Shaping a minibinder against a bacterial thioredoxin

The target is thioredoxin from a Candidatus Melainabacteria bacterium: MKEAFIIFVIALIIGSIWNGSQQPGGTSSAPQQTPGAAQQTASEEALNSMASVDESNFESEVIDSQTPVLVDFYADTCGPCKKMEPILAEVATEYQGSLKVARVDVLRAPHLAQKYQISSIPVFMVFKEGKCEYSTTGAMPKTQVVAMVKPYLESQKPGTGTAAD

The starting binder has 69 residues: GPDHYTLYRIGKNAYALIYDDDDYFELHIYYNDDDDDDDEDYYEKLYYRILYEYKRDGKIPEFLKKYQQ

The site centers on the target's C78 and P80, its loop from I118 to P122, and nearby L107, Q114 and A139. The binder's D3, Y5 and L7 form backbone hydrogen bonds with target A139, I121 and S119, respectively, while its third strand runs alongside the target's hydrophobic N-terminal segment. Every structure and binding effect described here is a computational prediction, not a measurement. Each design modifies the best one so far, the incumbent, and is compared with it.

We begin with Y5W/D23E, which is predicted to be severely damaging. Binder Y5 rests against target C78 and P80, while D23 only grazes I13 through G15. The changed binder has no reliable pose. Tryptophan may be too bulky here, but we cannot separate the two changes.

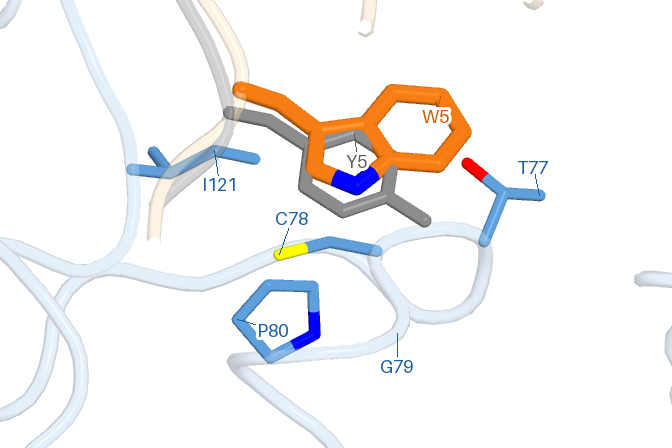
Y5W is shown by target C78, P80 and I121, with the old side chain gray, the new one orange and target residues blue. Each close-up shows one of several predicted models, with close polar atoms joined by dashes; the text goes by what most predictions agree on, which may be fewer bonds.

H4P/D23N scores far below the incumbent, and again no dependable pose emerges. Binder H4 lies against target S120 and T137, between two residues that make backbone hydrogen bonds. Proline restricts the backbone and could plausibly disturb that arrangement.

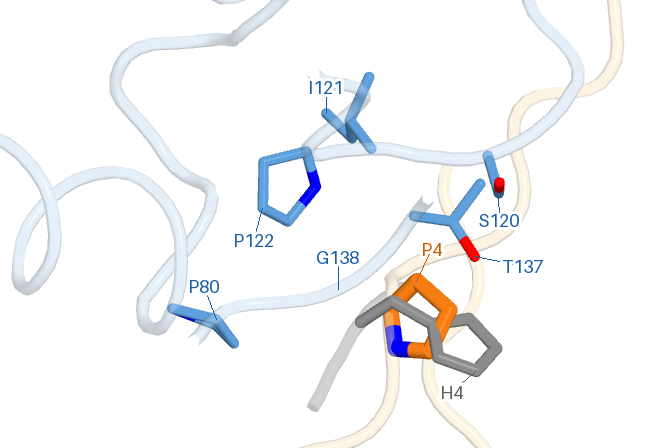
H4P is shown near target S120, I121 and T137.

L27N/H28Y, in the third strand, is computed to be unfavorable. Asparagine keeps only a faint touch on target V9, and position 28 trades V9 for T77. The binder shifts: its Y5 gains contact with I121, but its L17 leaves that residue and its Y30 loses a hydrogen bond to T77.

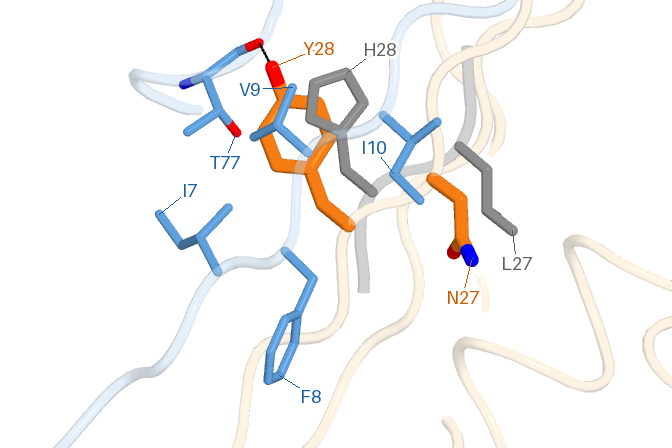
L27N/H28Y is shown beside target V9, I10 and T77.

Y15F/D23N is predicted to be advantageous. Phenylalanine in the second strand keeps target L107 and adds P110, a nonpolar patch that may suit a ring without a hydroxyl. Binder N23 settles against target I14. The pair shares the credit and becomes the incumbent, and its inclusion of D23N casts suspicion on the earlier proline.

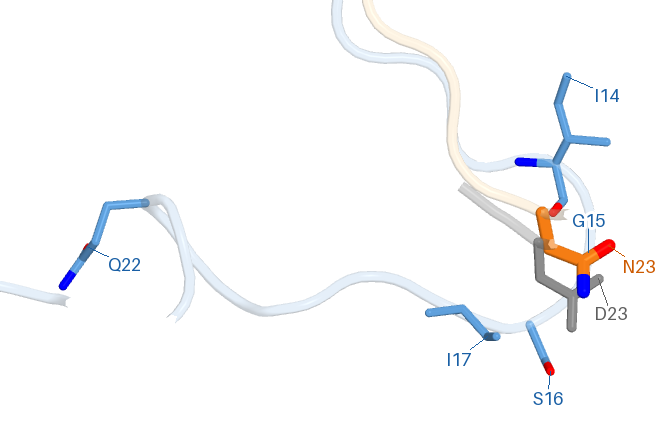
D23N is shown near target I14, G15 and S16.

Next, H4A/Q69M scores above the incumbent. Alanine only brushes target S120, T137 and their neighbors, while binder P2 gains T137 and D3 exchanges G138 for P80. At the C terminus, glutamine has no lasting contact, whereas methionine lies against target A113, Q114 and I118. A closer-fitting loop and a new hydrophobic anchor could both contribute, and both changes carry forward.

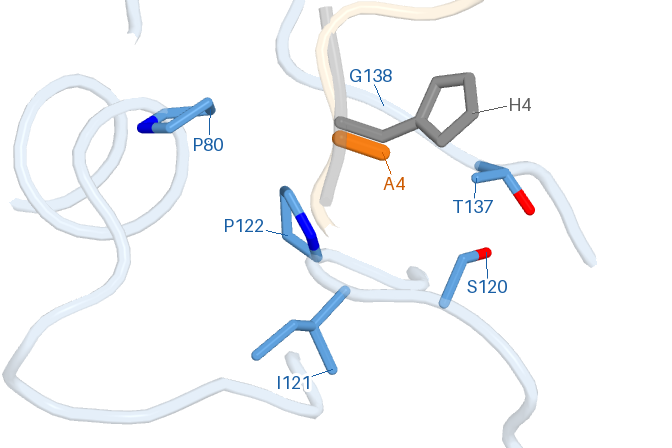
H4A is shown among target P80, S120, P122 and T137.

A4V/E26K is predicted to be damaging. Valine presses against target S120 and I121, and lysine gives up the glancing contact of E26 with I10. As the pose moves, binder P2 loses T137, L17 loses I121 and Y24 loses A11.

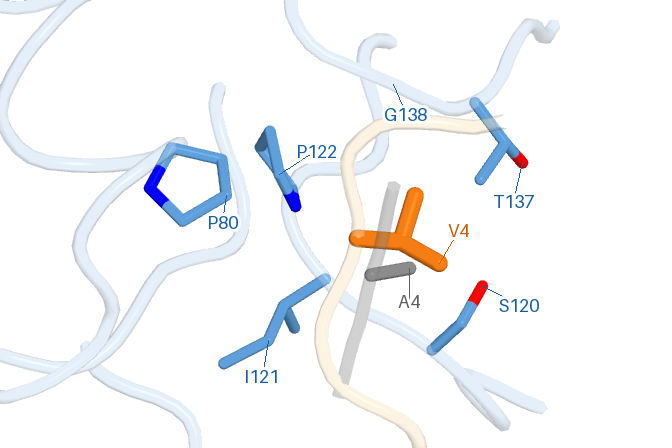
A4V is shown near target S120, I121 and T137.

D3T, on its own, is computed to be strongly unfavorable. Threonine keeps the backbone hydrogen bond to target A139 but not the aspartate's packing against P80 and A139. The binder shifts, and its P2 comes off T137. Preserving the backbone bond is evidently not enough.

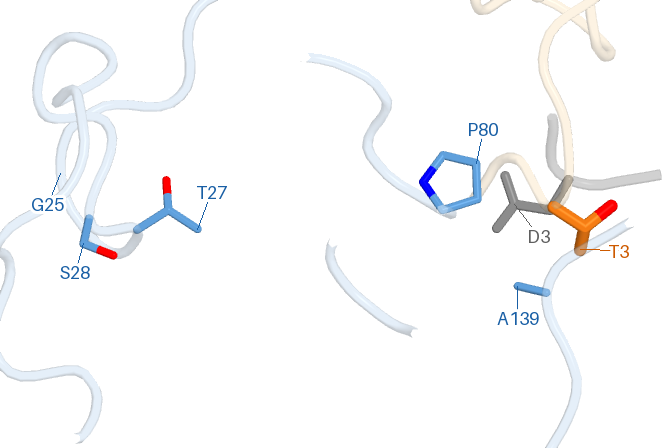
D3T is shown with target P80 and A139.

With D3R, the design scores far below the incumbent. Arginine keeps the backbone bond, adds another hydrogen bond to the backbone of target A139 and reaches G138. Yet it leaves P80, while binder P2 loses T137 and L7 loses V106. Both results suggest that this spot prefers a short, acidic side chain.

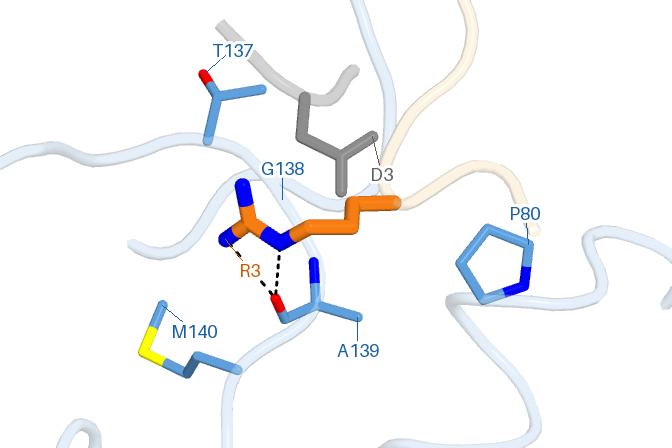
D3R is shown near target P80, G138 and A139, with the old binder laid onto the new pose.

E26Q/Y30H is predicted to be tolerated, with essentially no change. Glutamine picks up target V9. Histidine keeps L107 and gains E3, but drops the tyrosine's contacts with F5, I7 and T77, hydrogen bond included. The pose adjusts, so gains may offset losses. The incumbent stays.

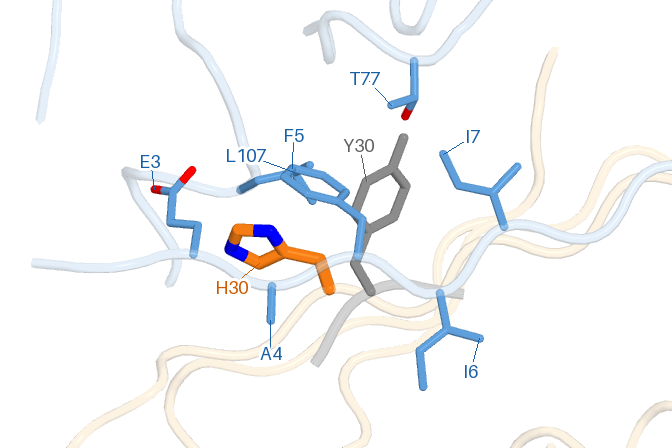
Y30H is shown with target E3, I7, T77 and L107.

Now A4V comes alone, and it scores below the incumbent. Valine makes firmer contact than alanine with target S120, I121 and T137, but binder P2 again loses T137. Its branch, right beside the backbone, may keep the loop from settling. More contact at one residue need not help the whole.

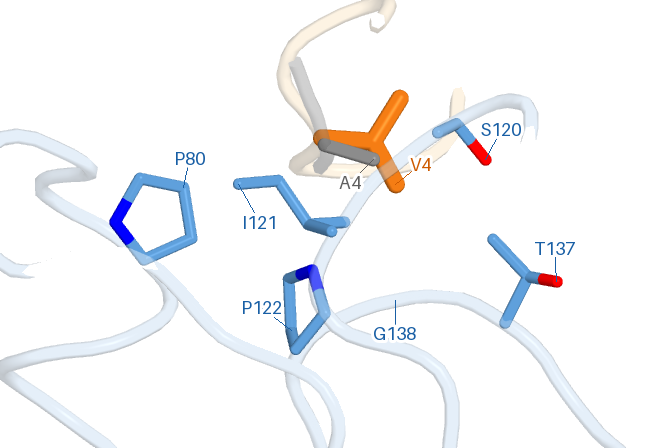
A4V is shown among target S120, I121, P122 and T137.

F25E/M69L is computed to be unfavorable. Leucine keeps the methionine's partners and adds target Q117. Glutamate, however, loses both the packing and the backbone hydrogen bond that F25 makes with target L12. A charge beside this greasy segment is the likelier problem, though neither change is isolated.

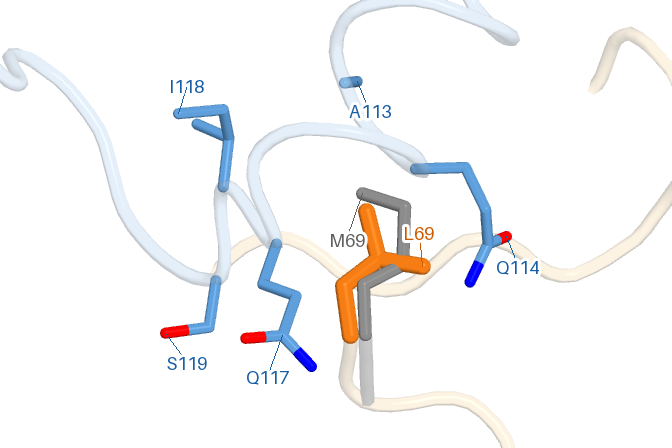
M69L is shown against target A113, Q114, Q117 and I118.

N23R scores level with the incumbent and is not kept. Arginine loses the asparagine's backbone hydrogen bond to target I14, and binder Y54 also leaves I14. This edge of the interface appears to matter little.

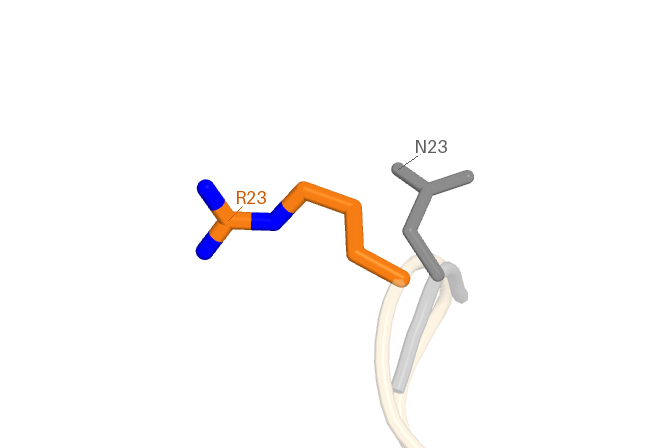
N23R is shown with the old binder laid onto the new pose and no target residue close enough to draw.

Y31Q/M69V is predicted to be heavily damaging. Glutamine gives up the tyrosine's contact with target I6 and merely skims A4. Valine, shorter than methionine, holds I118 but no longer reaches A113 or Q114. The pose shifts, costing binder P2 and D3 their contacts with T137 and P80.

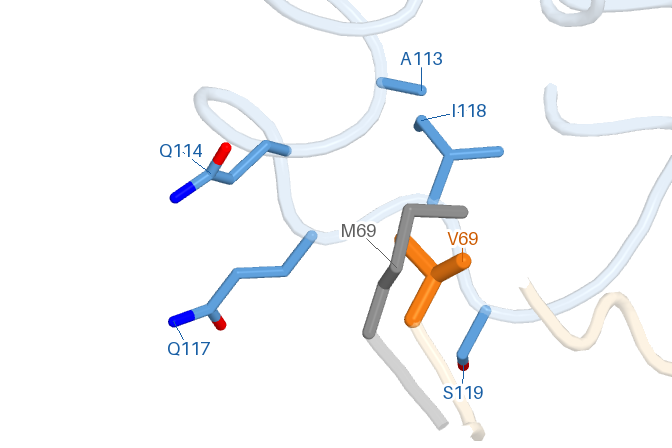
M69V is shown near target A113, Q114 and I118.

For Y30F/Y31E, the computed effect is unfavorable. Phenylalanine cannot hydrogen-bond to target T77 and retains only L107, while glutamate abandons I6. Binder M69 also loses I118. Since the Y30H design loses the same hydrogen bond without penalty, removing the ring at position 31 may be the greater cost.

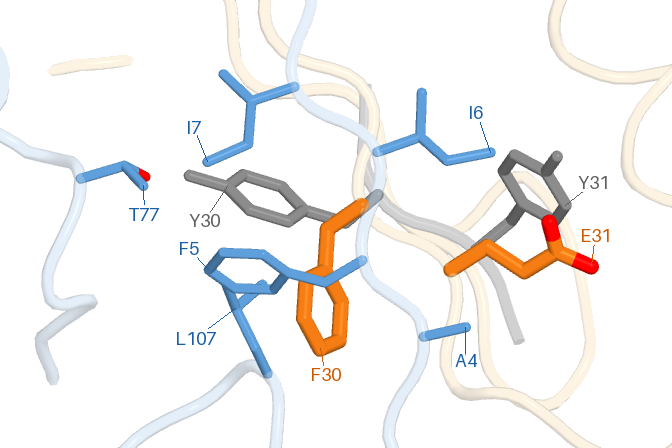
Y30F/Y31E is shown beside target I6, I7, T77 and L107.

The single change E26V scores below the incumbent. Glutamate only just reaches target I10, valine makes no steady contact, and binder Y24 loses A11. These small differences do not clearly explain the result.

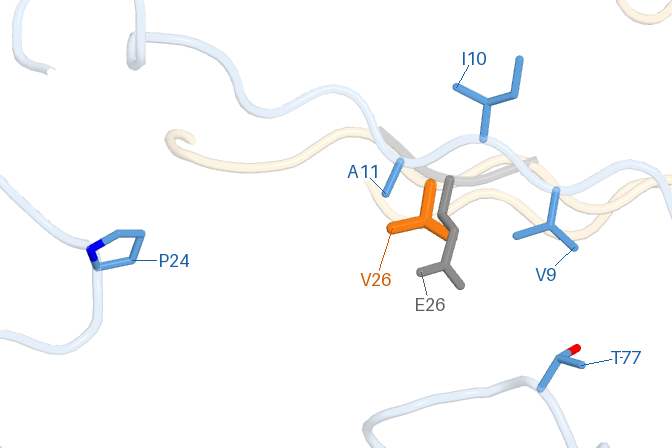
E26V is shown near target V9, I10 and A11.

L7K/L27I is computed to be very unfavorable, leaving no trustworthy pose. Binder L7 nestles against target V106, I118 and S119, whereas L27 only brushes F8 through I10. Putting a charge into the largely nonpolar seat of L7 seems the likelier cause than exchanging leucine for its isomer.

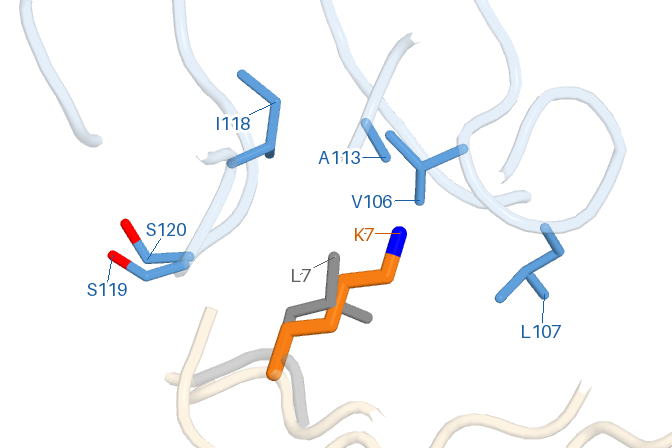
L7K is shown near target V106, I118 and S119, with the variant laid onto the earlier design's pose.

F25E/E40D falls far below the incumbent. Glutamate at 25 still touches target L12, but the backbone hydrogen bond is gone. In the binder's helix, the shorter aspartate at 40 no longer reaches target I6, and M69 also loses I118. Both designs containing F25E thus suffer, although each has a second change.

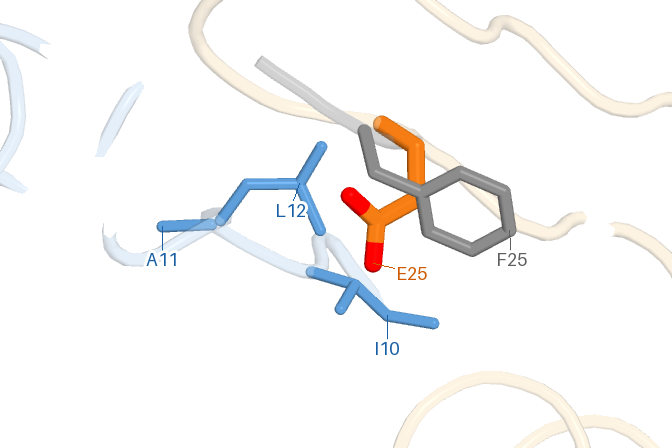
F25E is shown with target I10, A11 and L12.

T6H is predicted to be advantageous and becomes the incumbent. In the first strand, histidine skims target S119 and S120 just as threonine does, and binder Y54 loses I14. The contacts leave the gain unexplained.

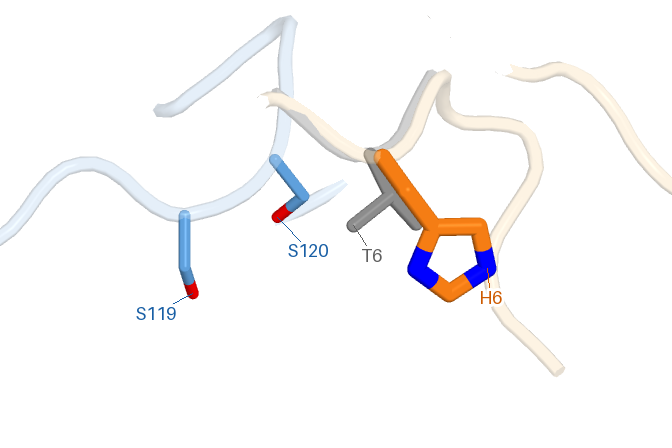
T6H is shown by target S119 and S120, with the old binder laid onto the new pose.

The best design overall carries H4A/T6H/Y15F/D23N/Q69M, scores far above the start and has a confidently predicted interface: GPDAYHLYRIGKNAFALIYDDDNYFELHIYYNDDDDDDDEDYYEKLYYRILYEYKRDGKIPEFLKKYQM

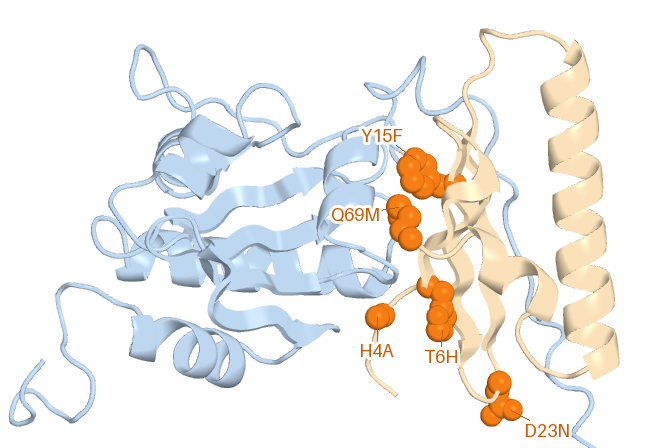
The final complex shows the target in pale blue and the binder in pale orange, with side chains that differ from the start as orange spheres.

So what does this target want? The predictions favor a binder that lays its N-terminal backbone along target A139, I121 and S119. Position 3 favors aspartate, which in the final model contacts P80 and forms a salt bridge with target K83. Alanine at 4 appears to leave room for binder P2 against T137. Tyrosine at 5 covers C78 and P80, histidine is preferred to threonine at 6, and leucine at 7 sits against V106 and I118.

Around that core, the favored design uses nonpolar side chains: F15 on target L107 and P110, L17 on I121, and a long M69 across A113, Q114 and Q117. Binder R9 and Y30 add hydrogen bonds to target Q114 and T77, respectively.

The predictions argue most directly against threonine or arginine at 3 and valine at 4 or 26. With less certainty, because the changes come in pairs, they discourage proline at 4, tryptophan at 5, charge at 7 or 25, valine at 69 and replacing the tyrosine at 31.